The target is [ribosomal protein bS18]-alanine N-acetyltransferase from Betaproteobacteria.

Target sequence: MQFSNFKEHDLSAIELIENEVHAYPWTRGNFLDSIKSSHTCLMMKLNEEIIGFSVMMFVLDECHLLNMSIKKSMQKKGHGSHFLKEMIQRARLAHSKTIYLEVRISNHAAIHLYDKYGFNEMSIRKDYYRAKEGREDAVLMGLVI

Starting minibinder: SVYTLEEYRRLIRELRKLIRELKRVLEKLEAGENEEMKEKLKELMKEVEEELKKVKEMMEAPEDTEELEEAKELLREAGRILAQAIYMQRGQ

In silico complex, binder last:
């Protein structure tokens, strides 16, 4: 398993994963904005294949996990856990004290994963995310590290 | 980079103003869809990102002061509200 930063030339593969796993995927412009910003844009490879990616924003002693996605065919094989452990370690090496994230309330698999690694629910933002009918609540979660 | 104390104070005032504006736009978008506010959100997010870069660069150079501690707390607040805006705008 290899981790490296993704750049614009990786976006064709990144977008395929993003479009496959999210009902409301980030656009290419969203990824480009993150690449041009101070965001950490990370990809996970297995045998030269990109199987997952994440985007983090570090501000002082706080880490914001903005996106994490695993290729659909590679899900439920422990790769999400492996990637989350790597991101927690990188946040520690960057001297973060806390990792924050927000997730759709309906994303039970992601919430279960975050809970398993010690993330706690901090608040709920009502009607925050787009949904088929109206909007969906977001759960703000945090991990002290 | 070279920042005067006056430039430092100006950056802090600007960042505080941007955070207030971004908060207000987020509250309006949470109350209901508004195309004008969506465009304003995009503009404010870019302004916050630019100001964050300037303050981060300055903090790599500066002396330890009470003003530095105020700047750190303002940066944390900026980061939190910017993340909130990113989640709303990008639809994850």
């Amino acid at each position: 398993m290899q981790f490296s930063n993704f750049k614009e030339h990786d976006l064709s593969a990144i977008e395929l994963i993003e479009n496959e796993v999210h009902a409301y995927p980030w656009t290419r412009g969203n990824f480009l904005d993150s690449i041009k910003s101070s965001h950490t844009c990370l990809m996970m490879k297995l045998n030269e294949e990109i199987i997952g990616f994440s985007v983090m924003m570090f501000v002082l002693d706080e880490c914001h996990l903005l996106n994490m996605s695993i290729k659909k065919s590679m899900q439920k094989k422990g790769h999400g856990s492996h990637f989350l452990k790597e991101m927690i370690q990188r946040a520690r090496l960057a001297h973060s004290k806390t990792i924050y994230l927000e997730v759709r309330i309906s994303n039970h698999a992601a919430i279960h994963l975050y809970d398993k690694y010690g993330f706690n629910e901090m608040s709920i933002r009502k009607d925050y995310y787009r949904a088929k009918e109206g909007r969906e609540d977001a759960v703000l979660m945090g991990l002290v590290i | 980079s070279v920042y005067t104390l006056e430039e430092y104070r100006r950056l802090i005032r600007e960042l505080r103003k941007l955070i207030r504006e971004l908060k207000r736009v987020l509250e309006k978008l949470e109350a209901g869809e508004n195309e004008e506010m969506k465009e304003k959100l995009k503009e404010l997010m870019k302004e916050v990102e630019e100001e964050l870069k300037k303050v981060k660069e300055m903090m790599e150079a500066p002396e330890d002061t009470e003003e530095l501690e105020e700047a750190k707390e303002l940066l944390r607040e900026a980061g939190r509200i910017l993340a909130q805006a990113i989640y709303m705008q990008r639809g994850q």

All structures and outcomes here are computed rather than measured, so read every effect on binding as a prediction.

Is Y87R, in the binder's third helix, affinity-enhancing, affinity-reducing or affinity-neutral?

Result: Affinity-enhancing, by prediction, so this candidate becomes the incumbent, the design that further mutations build on. Tyrosine lies against the target's L66, L101 and E102 and hydrogen-bonds to its backbone at L65 and E102. Arginine keeps the L65 bond and the packing with L66 and E102, reaches target Y128, and forms a salt bridge with E102. A more polar side chain may suit this acidic neighbour.

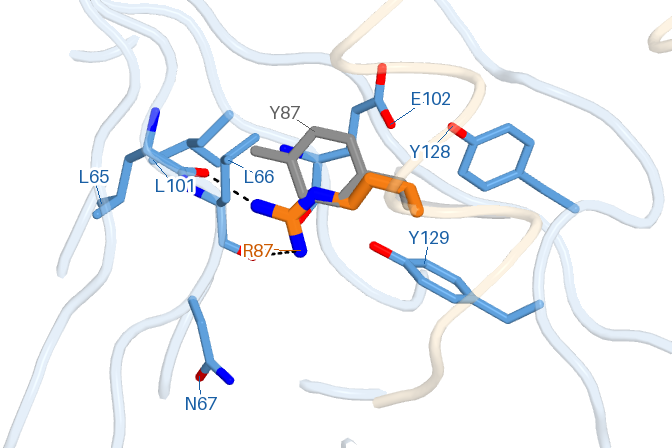
Y87R, with the old side chain gray, the new one orange, and target residues including L65, L66, E102 and Y128 blue. These views use one predicted model apiece and draw its polar contacts as dashes; the text counts only contacts that most of the models share.

Does L75M, also in helix 3, make the binder bind better?

Result: No, it is predicted to bind worse, and L75 stays. Leucine rests against target L60, whereas methionine meets V59 instead. Binder E33 also loses its salt bridge to target R135. Both side chains are hydrophobic, so shape probably matters here.

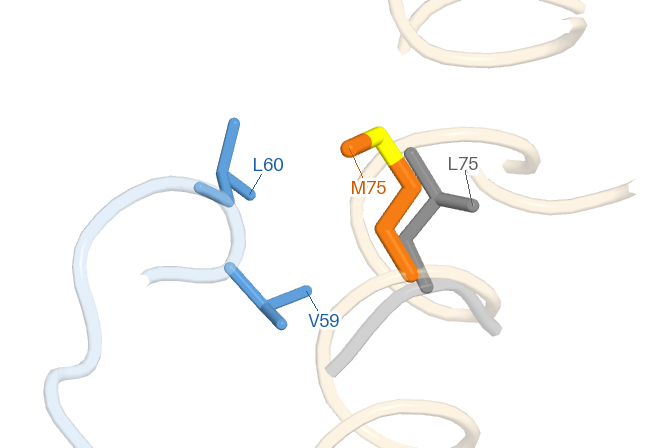
L75M beside target V59 and L60.

What happens to binding with R80L in helix 3?

Result: Predicted binding is impaired, so R80 remains. Arginine forms a salt bridge with target E62 and leans on H64. Leucine touches target H64 and Y100 but cannot pair with a charge, a likely reason for the decline.

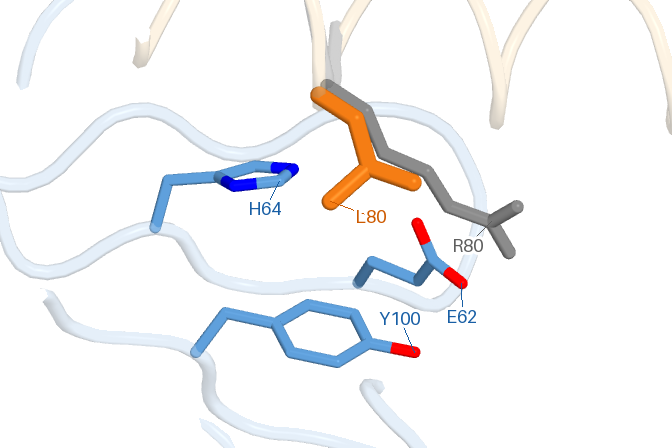
R80L with target E62, H64 and Y100.

Does the R87H candidate outperform the incumbent?

Result: No, they are predicted to perform alike, and R87 is kept. Histidine still contacts target L66 and E102, but exchanges the salt bridge and L65 bond for a hydrogen bond to target Y129. The salt bridge therefore seems to be only one way of satisfying this site.

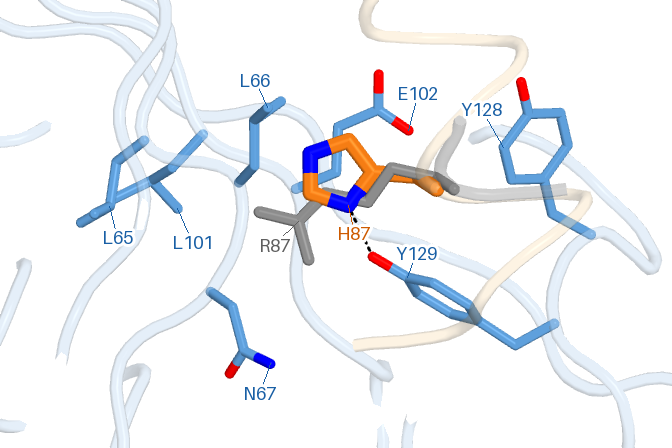
R87H among target L65, L66, E102 and Y129.

Is G91Y, in the binder's C-terminal loop, worse at binding than the incumbent?

Result: No, the predictions are comparable, and the incumbent stands. Glycine hydrogen-bonds to target W26 through its backbone. Tyrosine also bonds to W26, lies against W26 and Y129, and makes a backbone hydrogen bond with target R130. Added contact does not guarantee an advantage.

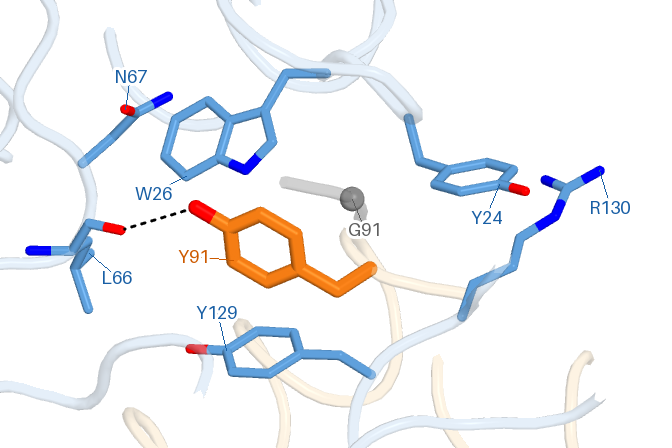
G91Y near target W26, Y129 and R130.

Does L82F, in helix 3, enhance affinity, reduce it or leave it alone?

Result: It sharply reduces predicted affinity and is dropped. Both side chains touch target M57, so the contacts alone do not explain the fall. The rigid ring may be too bulky for this space.

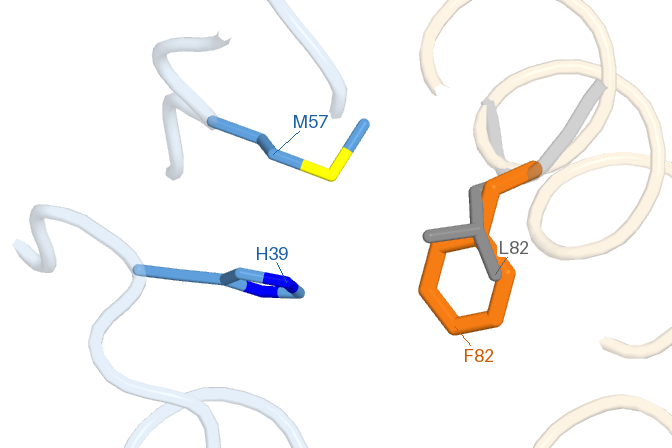
L82F with target H39 and M57.

Does R80D strengthen binding?

Result: No, modelled binding weakens, and R80 stays. Aspartate forms a salt bridge with target R125 but gives up E62 and H64. As with R80L, binder E33 also parts from target R135, and binder M88 from target Y128. Together, these candidates suggest that a long, positive side chain reaching E62 suits this position.

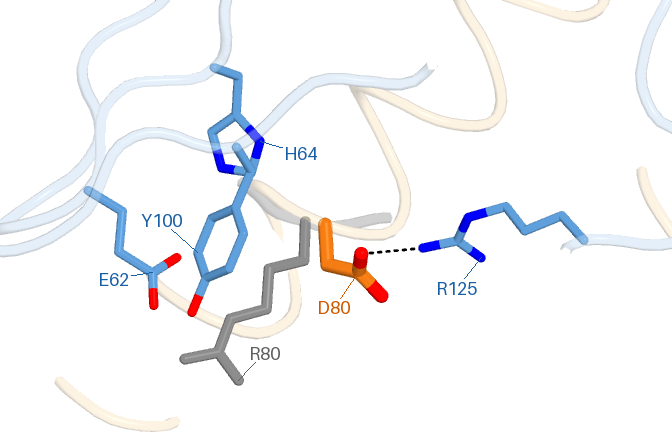
R80D amid target E62, H64, Y100 and R125.

How would you characterise binding after R90H, late in helix 3?

Result: Essentially unchanged in the prediction, so R90 is retained. Arginine lies along target W26 and N30 and hydrogen-bonds to S34 and the N30 backbone. Histidine keeps W26 and bonds to N30 and the P25 backbone, while binder E21 and R24 gain contacts elsewhere. These exchanges may balance out.

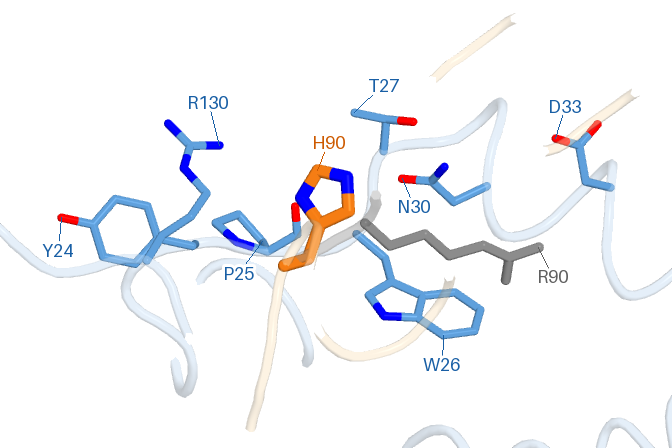
R90H beside target P25, W26 and N30.

Does the loop mutation G91S beat the incumbent?

Result: No, their computed binding is alike, and serine is not adopted. The backbone hydrogen bond to target W26 disappears, and serine only brushes target Y24, R104, Y129 and R130. That bond appears dispensable.

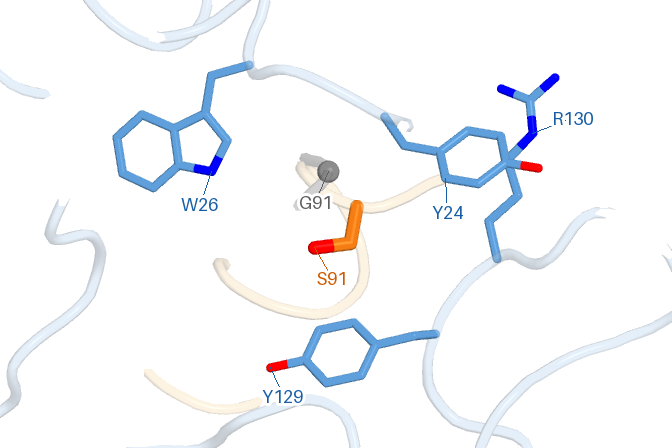
G91S near target Y24, W26, Y129 and R130.

Is the G91N candidate a weaker binder than the incumbent?

Result: No, it is predicted to be stronger, and G91N joins Y87R in the incumbent. Asparagine loses the W26 bond and merely grazes target Y24, Y129 and R130, so its own contacts do not explain the gain. Elsewhere, binder E14 bonds to the target's L60 backbone and binder E21 meets S37 and H39, so the benefit may be indirect.

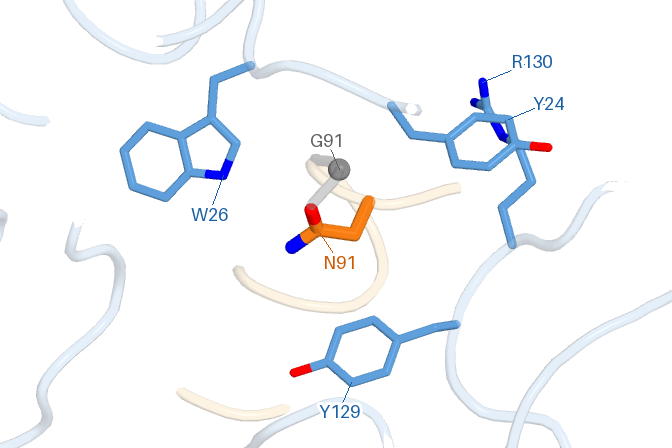
G91N near target Y24, W26, Y129 and R130.

On this new incumbent, is L75M affinity-enhancing, affinity-reducing or neutral?

Result: Affinity-reducing again in the prediction, so leucine stays. Leucine now sits against target V59, which methionine scarcely reaches, and the new contacts of binder E14 and E21 vanish. A loss on both backgrounds suggests a preference for leucine's compact, branched shape.

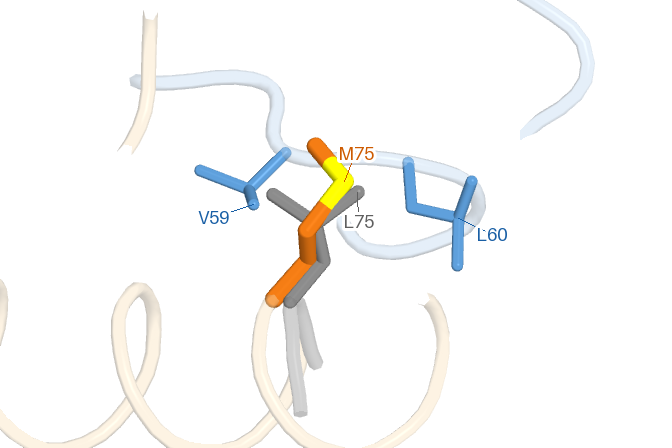
L75M with target V59 and L60.

Does A83V, in helix 3, tighten binding?

Result: No, expected binding stays about the same, and A83 remains. Valine keeps alanine's contact with target H64 and adds L66. However, binder R80 loses H64 and binder I86 loses L66, so valine may simply take over surface its neighbours already cover.

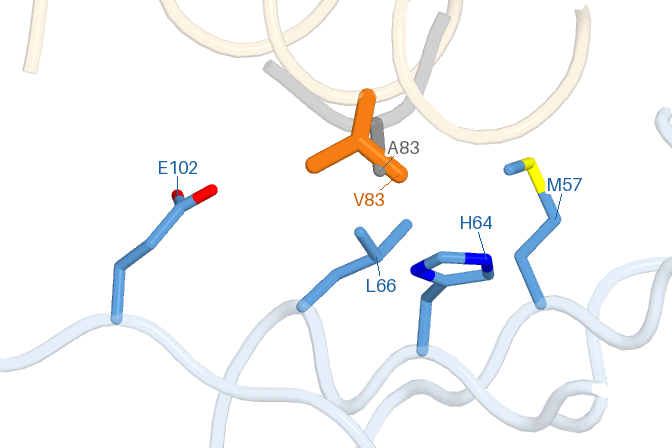
A83V among target M57, H64, L66 and E102.

What is the binding outcome of N91E?

Result: Binding is predicted to suffer, and N91 is kept. Glutamate settles against target Y129, which asparagine only skims, and binder E49 gains hydrogen bonds to target S37 and H39. Yet the binder's E14 and E21 contacts that arrived with asparagine are lost, which may outweigh those gains.

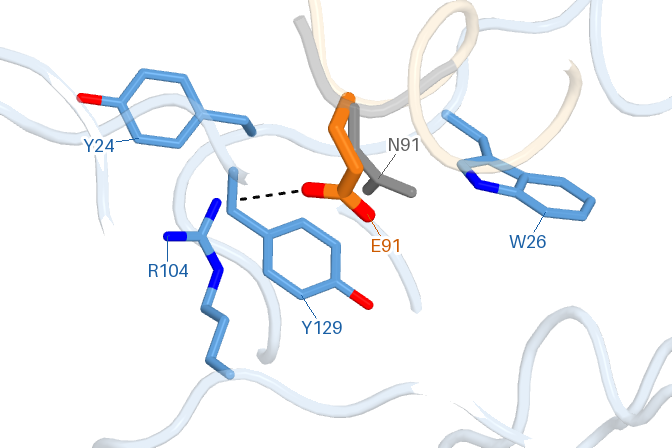
N91E near target Y24, W26, R104 and Y129.

Does the L75F candidate outperform the incumbent?

Result: No, it is predicted to underperform by a wide margin and is discarded. Phenylalanine touches target L60 as well as leucine's partner V59, but binder E14 and E21 lose their hold. Accommodating the ring may disturb how the helices sit on the target.

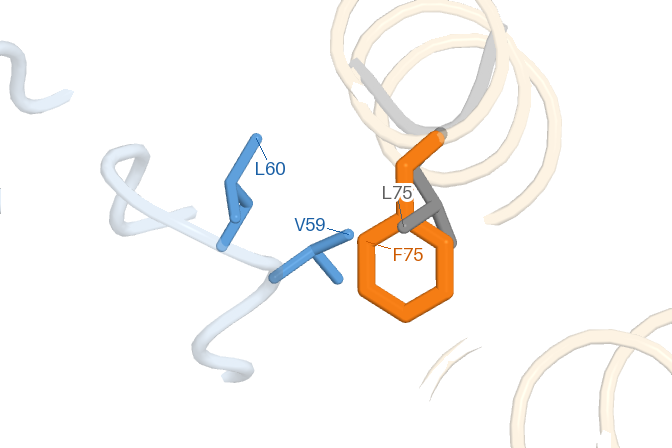
L75F beside target V59 and L60.

Is M45Q, in helix 2, worse at binding than the incumbent?

Result: No, its predicted binding is better, and the mutation is carried forward. Methionine has no consistent partner on the target, whereas glutamine rests against H39 and hydrogen-bonds to it. Binder K42 gains a salt bridge with target D33, and binder E49 a bond to the S38 backbone, although the E14 and E21 contacts go. An amide plausibly suits this polar patch better than a hydrophobic chain does.

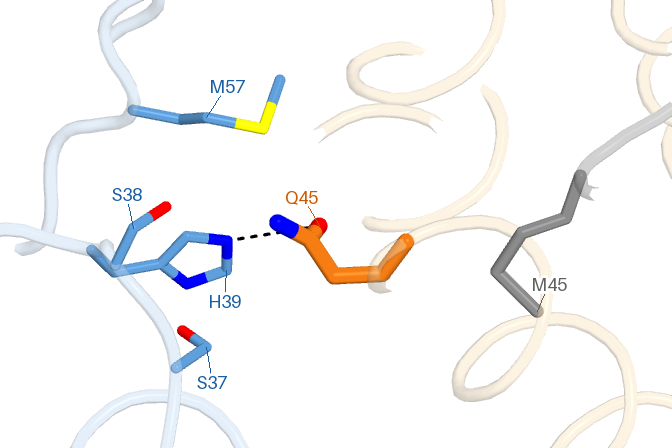
M45Q, with the old binder overlaid on the new pose, beside target S37, S38, H39 and M57.

Does L82M raise affinity, lower it or make no difference?

Result: It is predicted to be neutral, so L82 stays. Methionine touches target M57 just as leucine does. Set beside L82F, this suggests that the site accepts a flexible hydrophobic chain more readily than an aromatic ring.

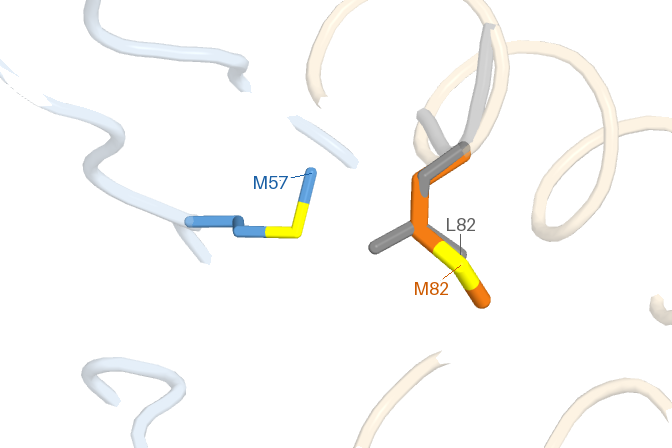
L82M next to target M57.

Does M88I, in helix 3, help the binder hold the target?

Result: No, computed binding is much the same, and M88 remains. Either side chain lies against target Y128, so this hydrophobic contact seems to tolerate some change in shape.

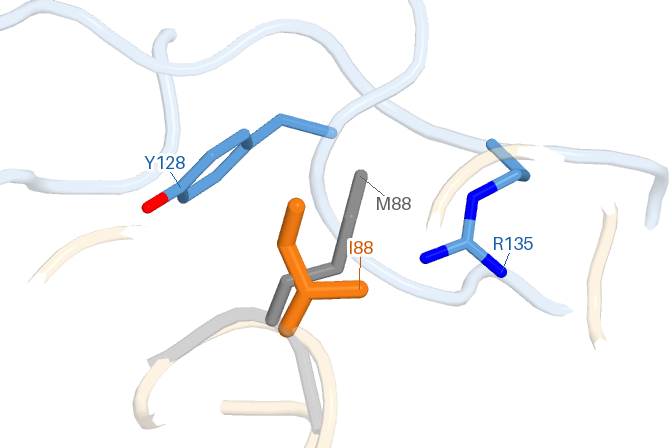
M88I with target Y128 and R135.

How does binding respond to L52D in helix 2?

Result: It is predicted to be about unchanged, and L52 is kept. Leucine's packing against target L60 gives way to a hydrogen bond with that residue's backbone. Binder V48 now touches target V59, and binder K56 and M59 touch L60, perhaps making up for the missing leucine.

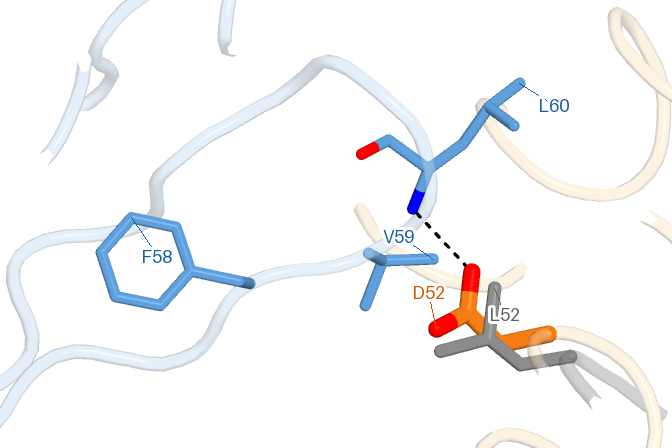
L52D beside target F58, V59 and L60.

Does Q84E, in helix 3, outdo the incumbent?

Result: No, they perform alike in the prediction, so Q84 stays. Glutamate preserves the contacts with target Y128 and turns a hydrogen bond with R125 into a salt bridge. It also puts negative charge near target E102, and that repulsion may cancel the benefit.

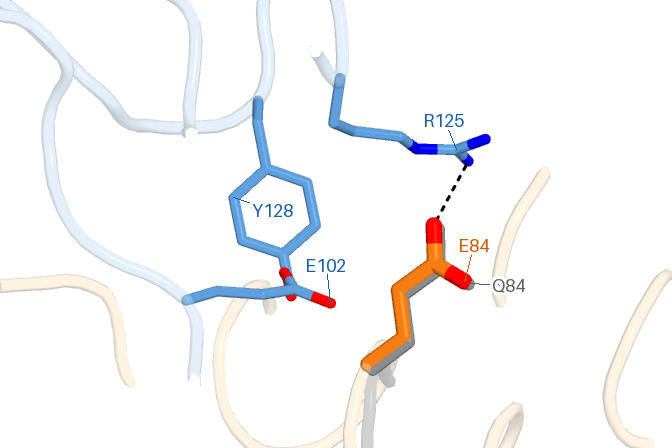
Q84E among target E102, R125 and Y128.

The best design of the series combines M45Q, Y87R and G91N. It is predicted to bind far better than the start, with a confidently modelled interface.

Final sequence: SVYTLEEYRRLIRELRKLIRELKRVLEKLEAGENEEMKEKLKELQKEVEEELKKVKEMMEAPEDTEELEEAKELLREAGRILAQAIRMQRNQ

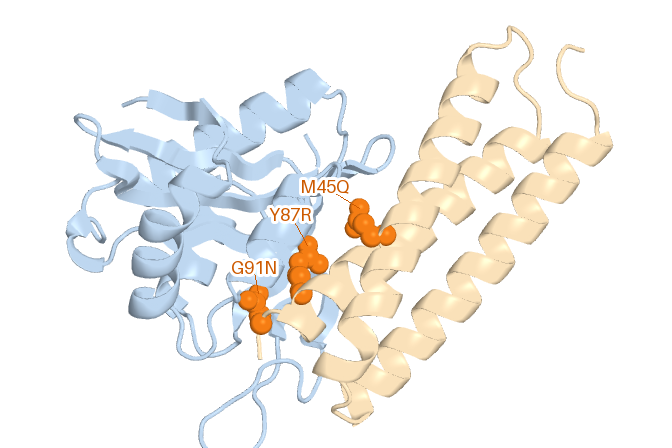
The whole final complex, with the target pale blue, the binder pale orange, and the side chains changed by M45Q, Y87R and G91N as orange spheres.

The predictions favor a binder whose third helix carries most of the interface, with positive side chains facing the target's acids: R76 at D61, R80 at E62, and R87 at E102, where histidine does comparably. They also favor non-aromatic hydrophobic residues along that helix, namely leucine at 75 against target V59 and L60, and leucine or methionine at 82 against M57. Beyond it, they prefer glutamine at binder position 45, bonding to target H39, and asparagine at 91, for less clear reasons.

Binder positions 52, 83, 84, 88 and 90 all touch the target, but each tolerates the one alternative tried. The changes to avoid, by these predictions, are phenylalanine at 75 or 82 above all, followed by methionine at 75, leucine or aspartate at 80, and glutamate in place of N91.